Engineer: The bacterial tagatose-1-phosphate kinase TagK offers a strand edge beside a hydrophobic patch, so a binder must satisfy backbone hydrogen bonds while covering greasy side chains.

The target is: MIHTLTLNTAIDMNIFCDPLQPAAVNRTRQTEYCPNGKGVNVSLVLHHYQQPTHVMGIFGGFTGRYIVEELRKQHINVTPAWVAEPTRINIFINDGSDEYKLVKSRRAD

The starting 74-residue minibinder is: GVHIIIDGDHVVIVDDEDAPDAEPSEKEYRLPGGFRLFAEDEHLVLTDKDDNVLLRVYLKGLDPDSIRVYNLNQ

Predicted complex (target, then binder):
Amino acid sequence: MIHTLTLNTAIDMNIFCDPLQPAAVNRTRQTEYCPNGKGVNVSLVLHHYQQPTHVMGIFGGFTGRYIVEELRKQHINVTPAWVAEPTRINIFINDGSDEYKLVKSRRAD
Amino acid sequence: GVHIIIDGDHVVIVDDEDAPDAEPSEKEYRLPGGFRLFAEDEHLVLTDKDDNVLLRVYLKGLDPDSIRVYNLNQ
């Protein structure tokens, strides 16, 4: 059994849209939400190859709950540590021509 | 034995079968952001910088005296 622990869990919000127009409402064609974090990804790979794994991580807020619920839906055992700060969302926008990345700084303390 | 592999902000915990082919560091329980990871009574314990317990996970066969820690800096 391989246990993984991720200190900086995240959700990757992948947005696909037409070329962005400043000062306008820009509508998305598709939005995807992917659980992320290096340890979480290790366990996802192990689980895909049917290797026993257990996820541990630091989660917070509705975003942390989303990750935990998604992992459990895939039948992955998860033991979360809950903190007040919500699990961050990384935003990736692909407008057909360019890719824009909006990422929150990692928790320093 | 239990092997704790620290790679930046994530940790992988394996048994002897999956032990890394590397020299273990000194026993290192400190993680980025002031988090600490240690063994107590066959439990792996994670605390924050203020020593609040965030999780306790039972690991069958965990022995605090036989833990090996590997800190990967890449």

How do they meet?

Analyst: All structures and binding outcomes here are computed, not measured. Binder Asp9, Val11 and Ile13 pair backbones with target Leu7, Leu5 and His3. Hydrophobic side chains on other binder strands cover target Leu5, Leu7, Met56 and Ile58.

Engineer: Could Asp9Leu with Leu55Asn weaken the interaction?

Analyst: Yes, predicted binding falls sharply. Asp9 had a salt bridge to target Arg106, and Leu55 covered target Met56 and Ala81. The variant cannot be placed reliably, so its contacts are unknown.

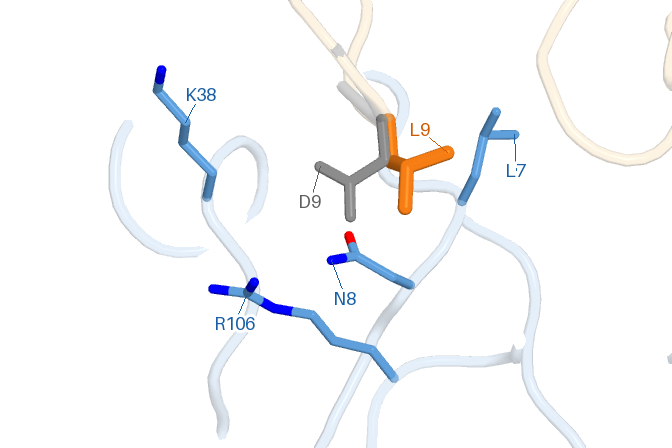
Asp9Leu near target Leu7 and Arg106, with the old side chain gray, the new orange and target residues blue. In every panel, a dashed line is a polar contact in that particular model; some don't hold up in repeat predictions, and the text doesn't count them.

Engineer: Does Glu26Gln with Leu59Val outperform the start?

Analyst: No, it is predicted to underperform badly. Position 26 has no lasting contact either way. The shorter Val59 only grazes target His3, the binder shifts, and its Phe35 leaves target Leu7.

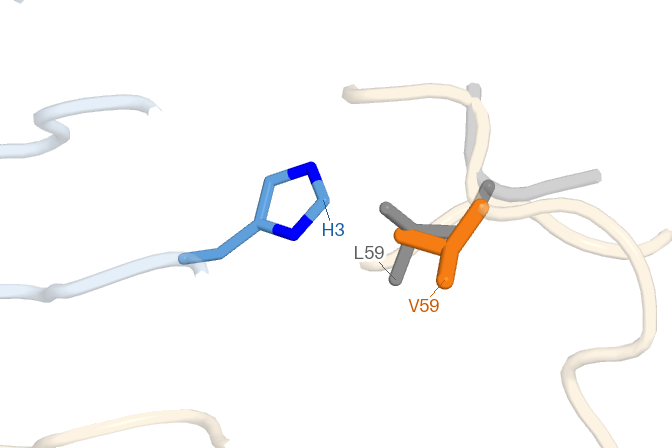
Leu59Val beside target His3.

Engineer: Would Gly33Asn with Leu59Val bind any differently?

Analyst: Yes, more weakly in the prediction. Asn33 settles against target Asp109 and Val59 keeps target His3, so the contacts don't explain the drop.

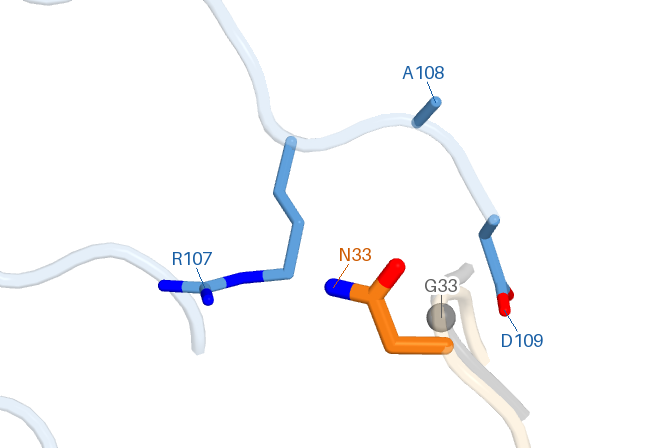
Gly33Asn near target Ala108 and Asp109.

Engineer: Should His10Asp with Asp15Leu be avoided?

Analyst: Yes, modelled binding drops. Asp10 keeps target Lys38 but loses Gly39, and Leu15 merely brushes the target. Binder Asp7 gains a salt bridge to Lys38, apparently too little to offset packing lost at target Met56 and Thr79.

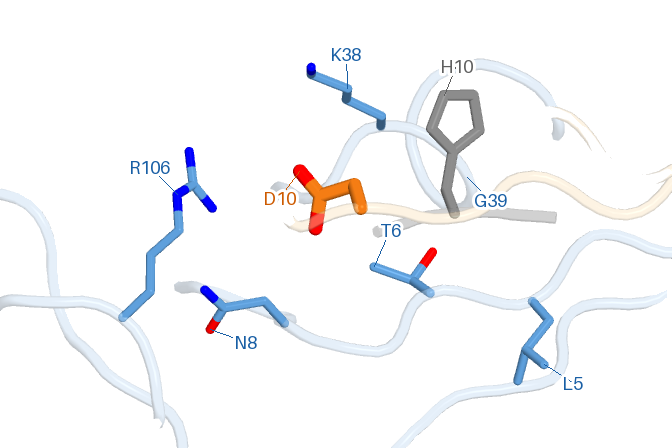
His10Asp near target Lys38 and Gly39.

Engineer: Does Val14Leu with Gly33Arg leave binding intact?

Analyst: No, it severely impairs predicted binding. Leu14 retains target Ile2. Arg33 hydrogen-bonds to the backbone of target Leu7 but nears target Arg106, so repulsion may contribute.

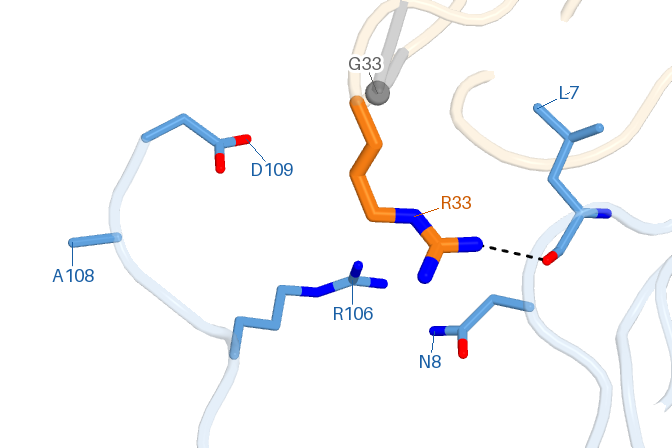
Gly33Arg near target Leu7 and Arg106.

Engineer: Could Phe35Met with Val57Tyr weaken the interaction?

Analyst: Unlikely; it is expected to strengthen it, and this variant replaces the start as the running best. Met35 still covers target Leu7 and Ile58. Tyr57 keeps valine's contacts with target Met56 and Thr79, adding packing and hydrogen bonds to target His3 and His54. A ring with a hydroxyl plausibly suits this partly polar spot, though the trial isolates neither mutation.

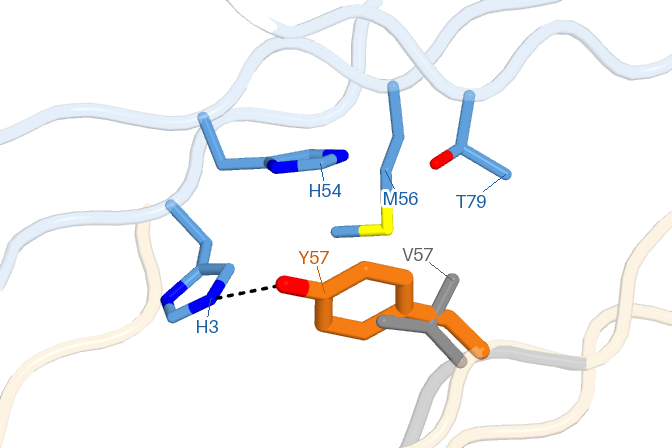
Val57Tyr among target His3, His54, Met56 and Thr79.

Engineer: Does Val11Pro with Met35Leu outperform the running best?

Analyst: No, it is predicted to underperform. Proline has no amide hydrogen to donate, and the backbone pairing with target Leu5 disappears, as does that of binder Asp9 with target Leu7. Leu35 also loses target Ile58.

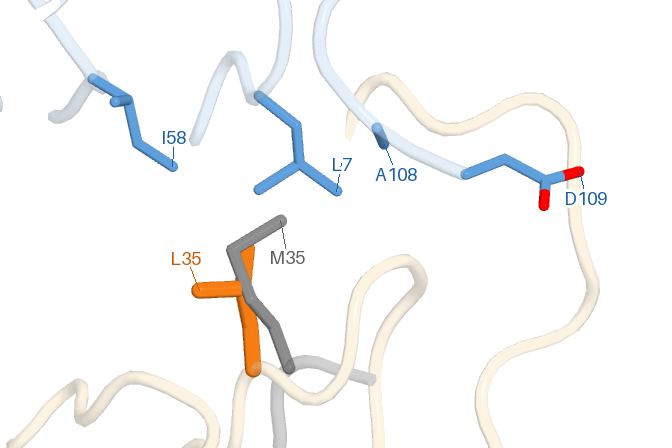
Met35Leu near target Leu7 and Ile58.

Engineer: Would His10Asp with Ile13Leu bind any differently?

Analyst: Yes, far more weakly, as modelled. Leu13 preserves the pairing with target His3, and Asp10 adds hydrogen bonds to the backbone of target Lys38 and Gly39. Those contacts leave the loss unexplained.

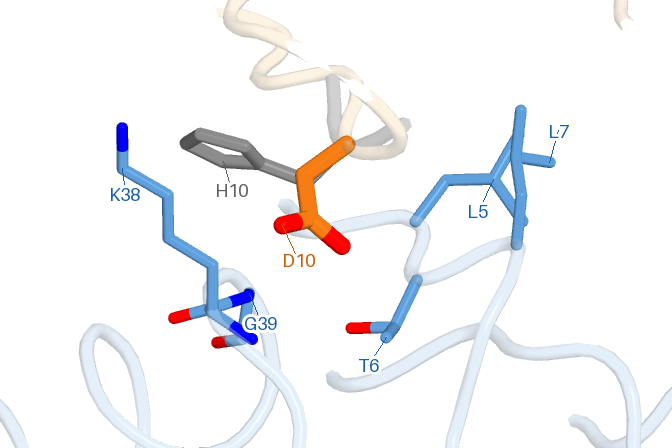
His10Asp near target Thr6, Lys38 and Gly39.

Engineer: Should Leu46Phe with Leu55Lys be avoided?

Analyst: Yes, computed binding drops. Phe46 adds target Leu7 and Ala81, but Lys55 gives up target Met56 and Thr79, and binder Tyr57 loses its hydrogen bond to target His3. A charge probably fits this greasy patch poorly.

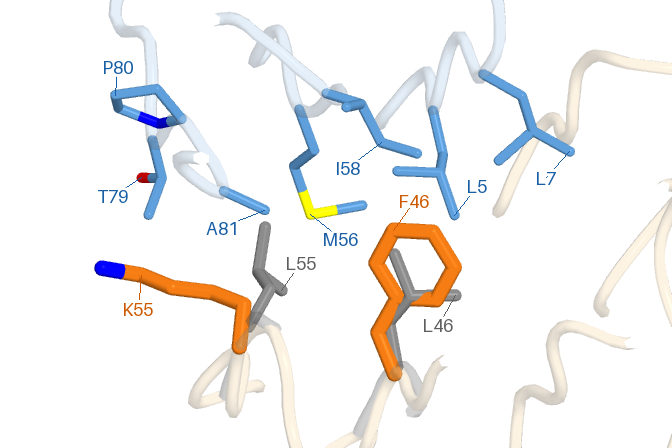
Leu46Phe and Leu55Lys near target Leu5, Met56, Ile58 and Ala81.

Engineer: Does Gly33Arg with Met35Lys leave binding intact?

Analyst: Yes, predicted binding is essentially untouched, and the running best stays. Lys35 still lies against target Leu7 and Ile58, presumably through its hydrocarbon stem. Arg33 nears the like-charged target Arg107 and binder Asp9 loses its salt bridge, without evident net cost.

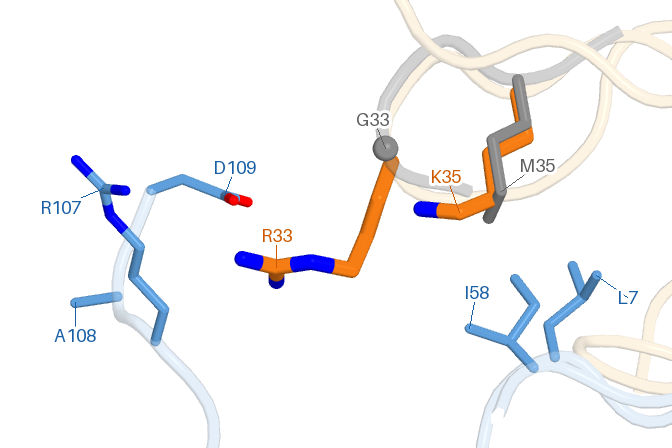
Met35Lys and Gly33Arg near target Leu7, Ile58 and Arg107.

Engineer: Could Met35Phe with Glu42Asp weaken the interaction?

Analyst: Unlikely; the prediction is stronger binding, so both mutations join the running best. The restored Phe35 covers target Leu7 and Ile58 as methionine did, and position 42 has no stable contact either way. Binder Leu54 newly meets target Val83, which may help, but neither mutation can take sole credit.

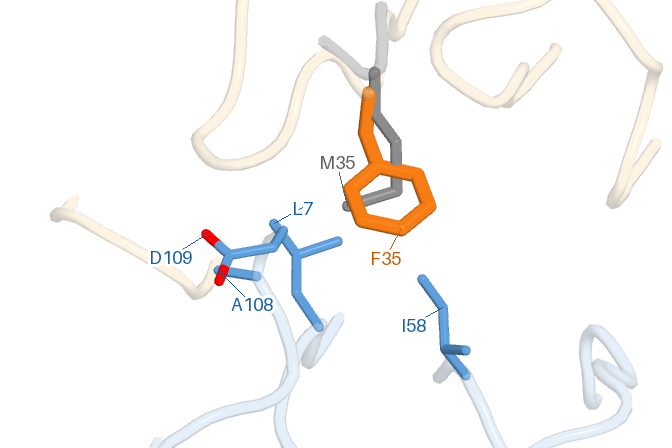
Met35Phe near target Leu7 and Ile58.

Engineer: Does Asp9Tyr with Leu46Glu outperform the running best?

Analyst: No, it is predicted to do far worse, with no dependable bound arrangement. Tyr9 removes the charge that paired with target Arg106, while Glu46 puts one where leucine covered target Leu5 and Ile58. Either could be costly.

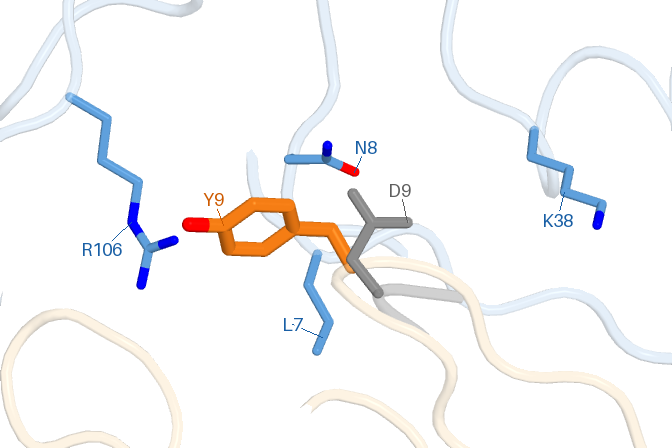
Asp9Tyr near target Leu7, Asn8 and Arg106.

Engineer: Would Val12Gln with Leu55Tyr bind any differently?

Analyst: Yes, expected binding is much weaker. Gln12, like valine, only skims the target. Tyr55 keeps target Met56 and Ala81 and trades Thr79 for Pro80, a small change that hardly explains the loss.

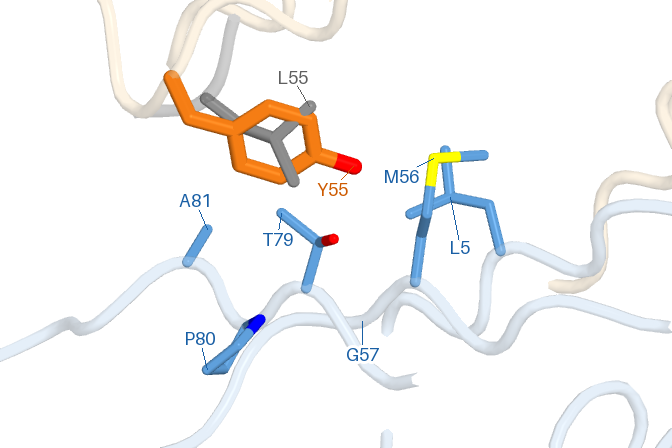
Leu55Tyr near target Met56, Thr79, Pro80 and Ala81.

Engineer: Should Asp9Glu with Leu55Asp be avoided?

Analyst: Yes, predicted binding drops steeply. Glu9 keeps the backbone pairing but, despite its charge, loses the salt bridge to target Arg106. Asp55 abandons target Met56 and Thr79, and binder Tyr57 leaves target His3. A short carboxylate is probably a poor cover for nonpolar surface.

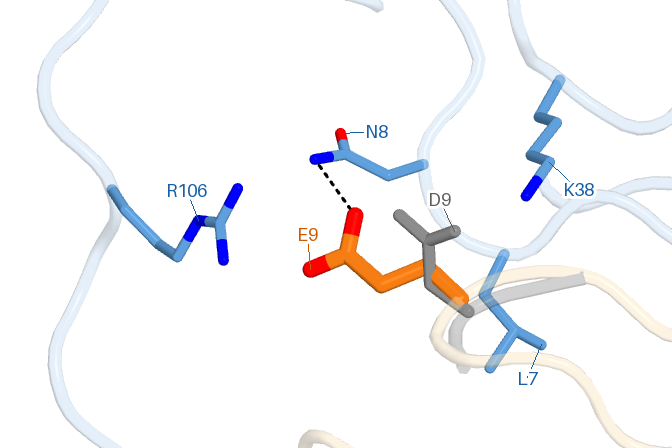
Asp9Glu near target Leu7, Asn8 and Arg106.

Engineer: Does Val14Leu with Leu55Arg leave binding intact?

Analyst: No, it impairs modelled binding. Leu14 keeps target Ile2, but Arg55 loses target Met56. As with lysine and aspartate here, binder Leu44 also leaves Met56 and binder Tyr57 loses its hydrogen bond to target His3, suggesting that charge at 55 unsettles its neighbours.

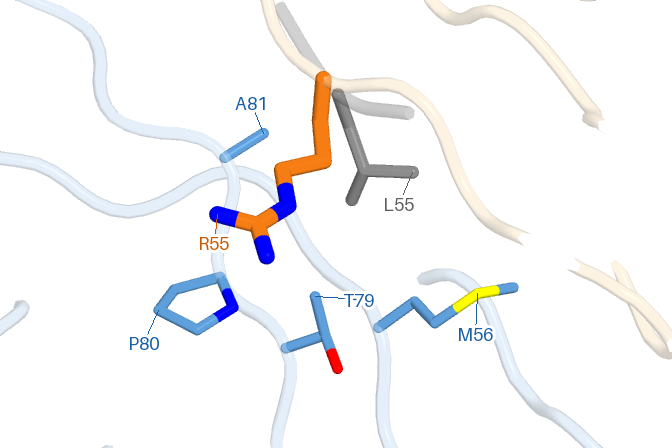
Leu55Arg near target Met56, Thr79 and Ala81.

Engineer: Could His10Phe with Tyr57Leu weaken the interaction?

Analyst: Unlikely; predicted binding stays similar, and neither mutation is kept. Leu57 retains packing with target His54 and Met56 but loses tyrosine's hydrogen bonds, while Phe10 adds target Thr4 and Val42. Gain and loss may cancel.

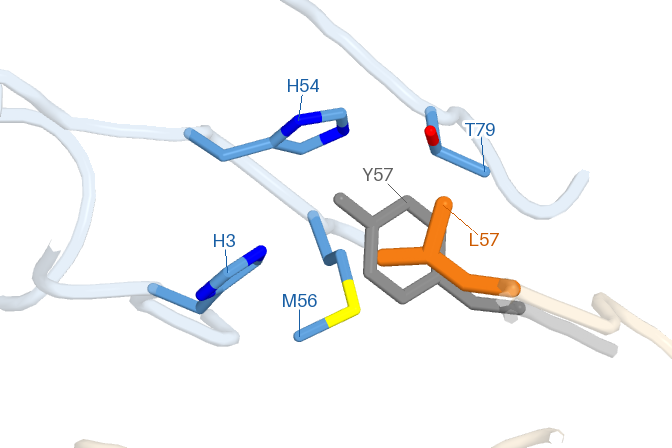
Tyr57Leu among target His3, His54, Met56 and Thr79.

Engineer: Which design is best overall?

Analyst: The predictions favor the start plus Glu42Asp and Val57Tyr, whose interface is modelled with confidence: GVHIIIDGDHVVIVDDEDAPDAEPSEKEYRLPGGFRLFAEDDHLVLTDKDDNVLLRYYLKGLDPDSIRVYNLNQ

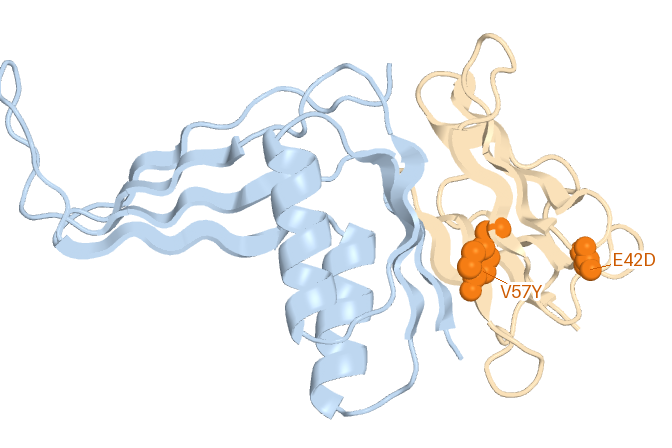
The final complex, with the target pale blue, the binder pale orange, and the Glu42Asp and Val57Tyr side chains as orange spheres.

Engineer: What does this target want from a binder?

Analyst: The predictions favor unbroken backbone pairing at binder positions 9, 11 and 13, with aspartate at 9 facing target Arg106. They favor leucines at 44, 46 and 55 over the target's Leu5, Met56 and Ile58 patch, and a side chain at 35, such as phenylalanine, that spans target Leu7 and Ile58. Tyrosine at 57 appears to suit target His3 and His54, though leucine serves alongside binder Phe10.

They disfavor charge at 46 or 55, proline at 11, aspartate at 10, valine at 59 and replacing Asp9. Every trial pairs two mutations, so each of these preferences is an inference.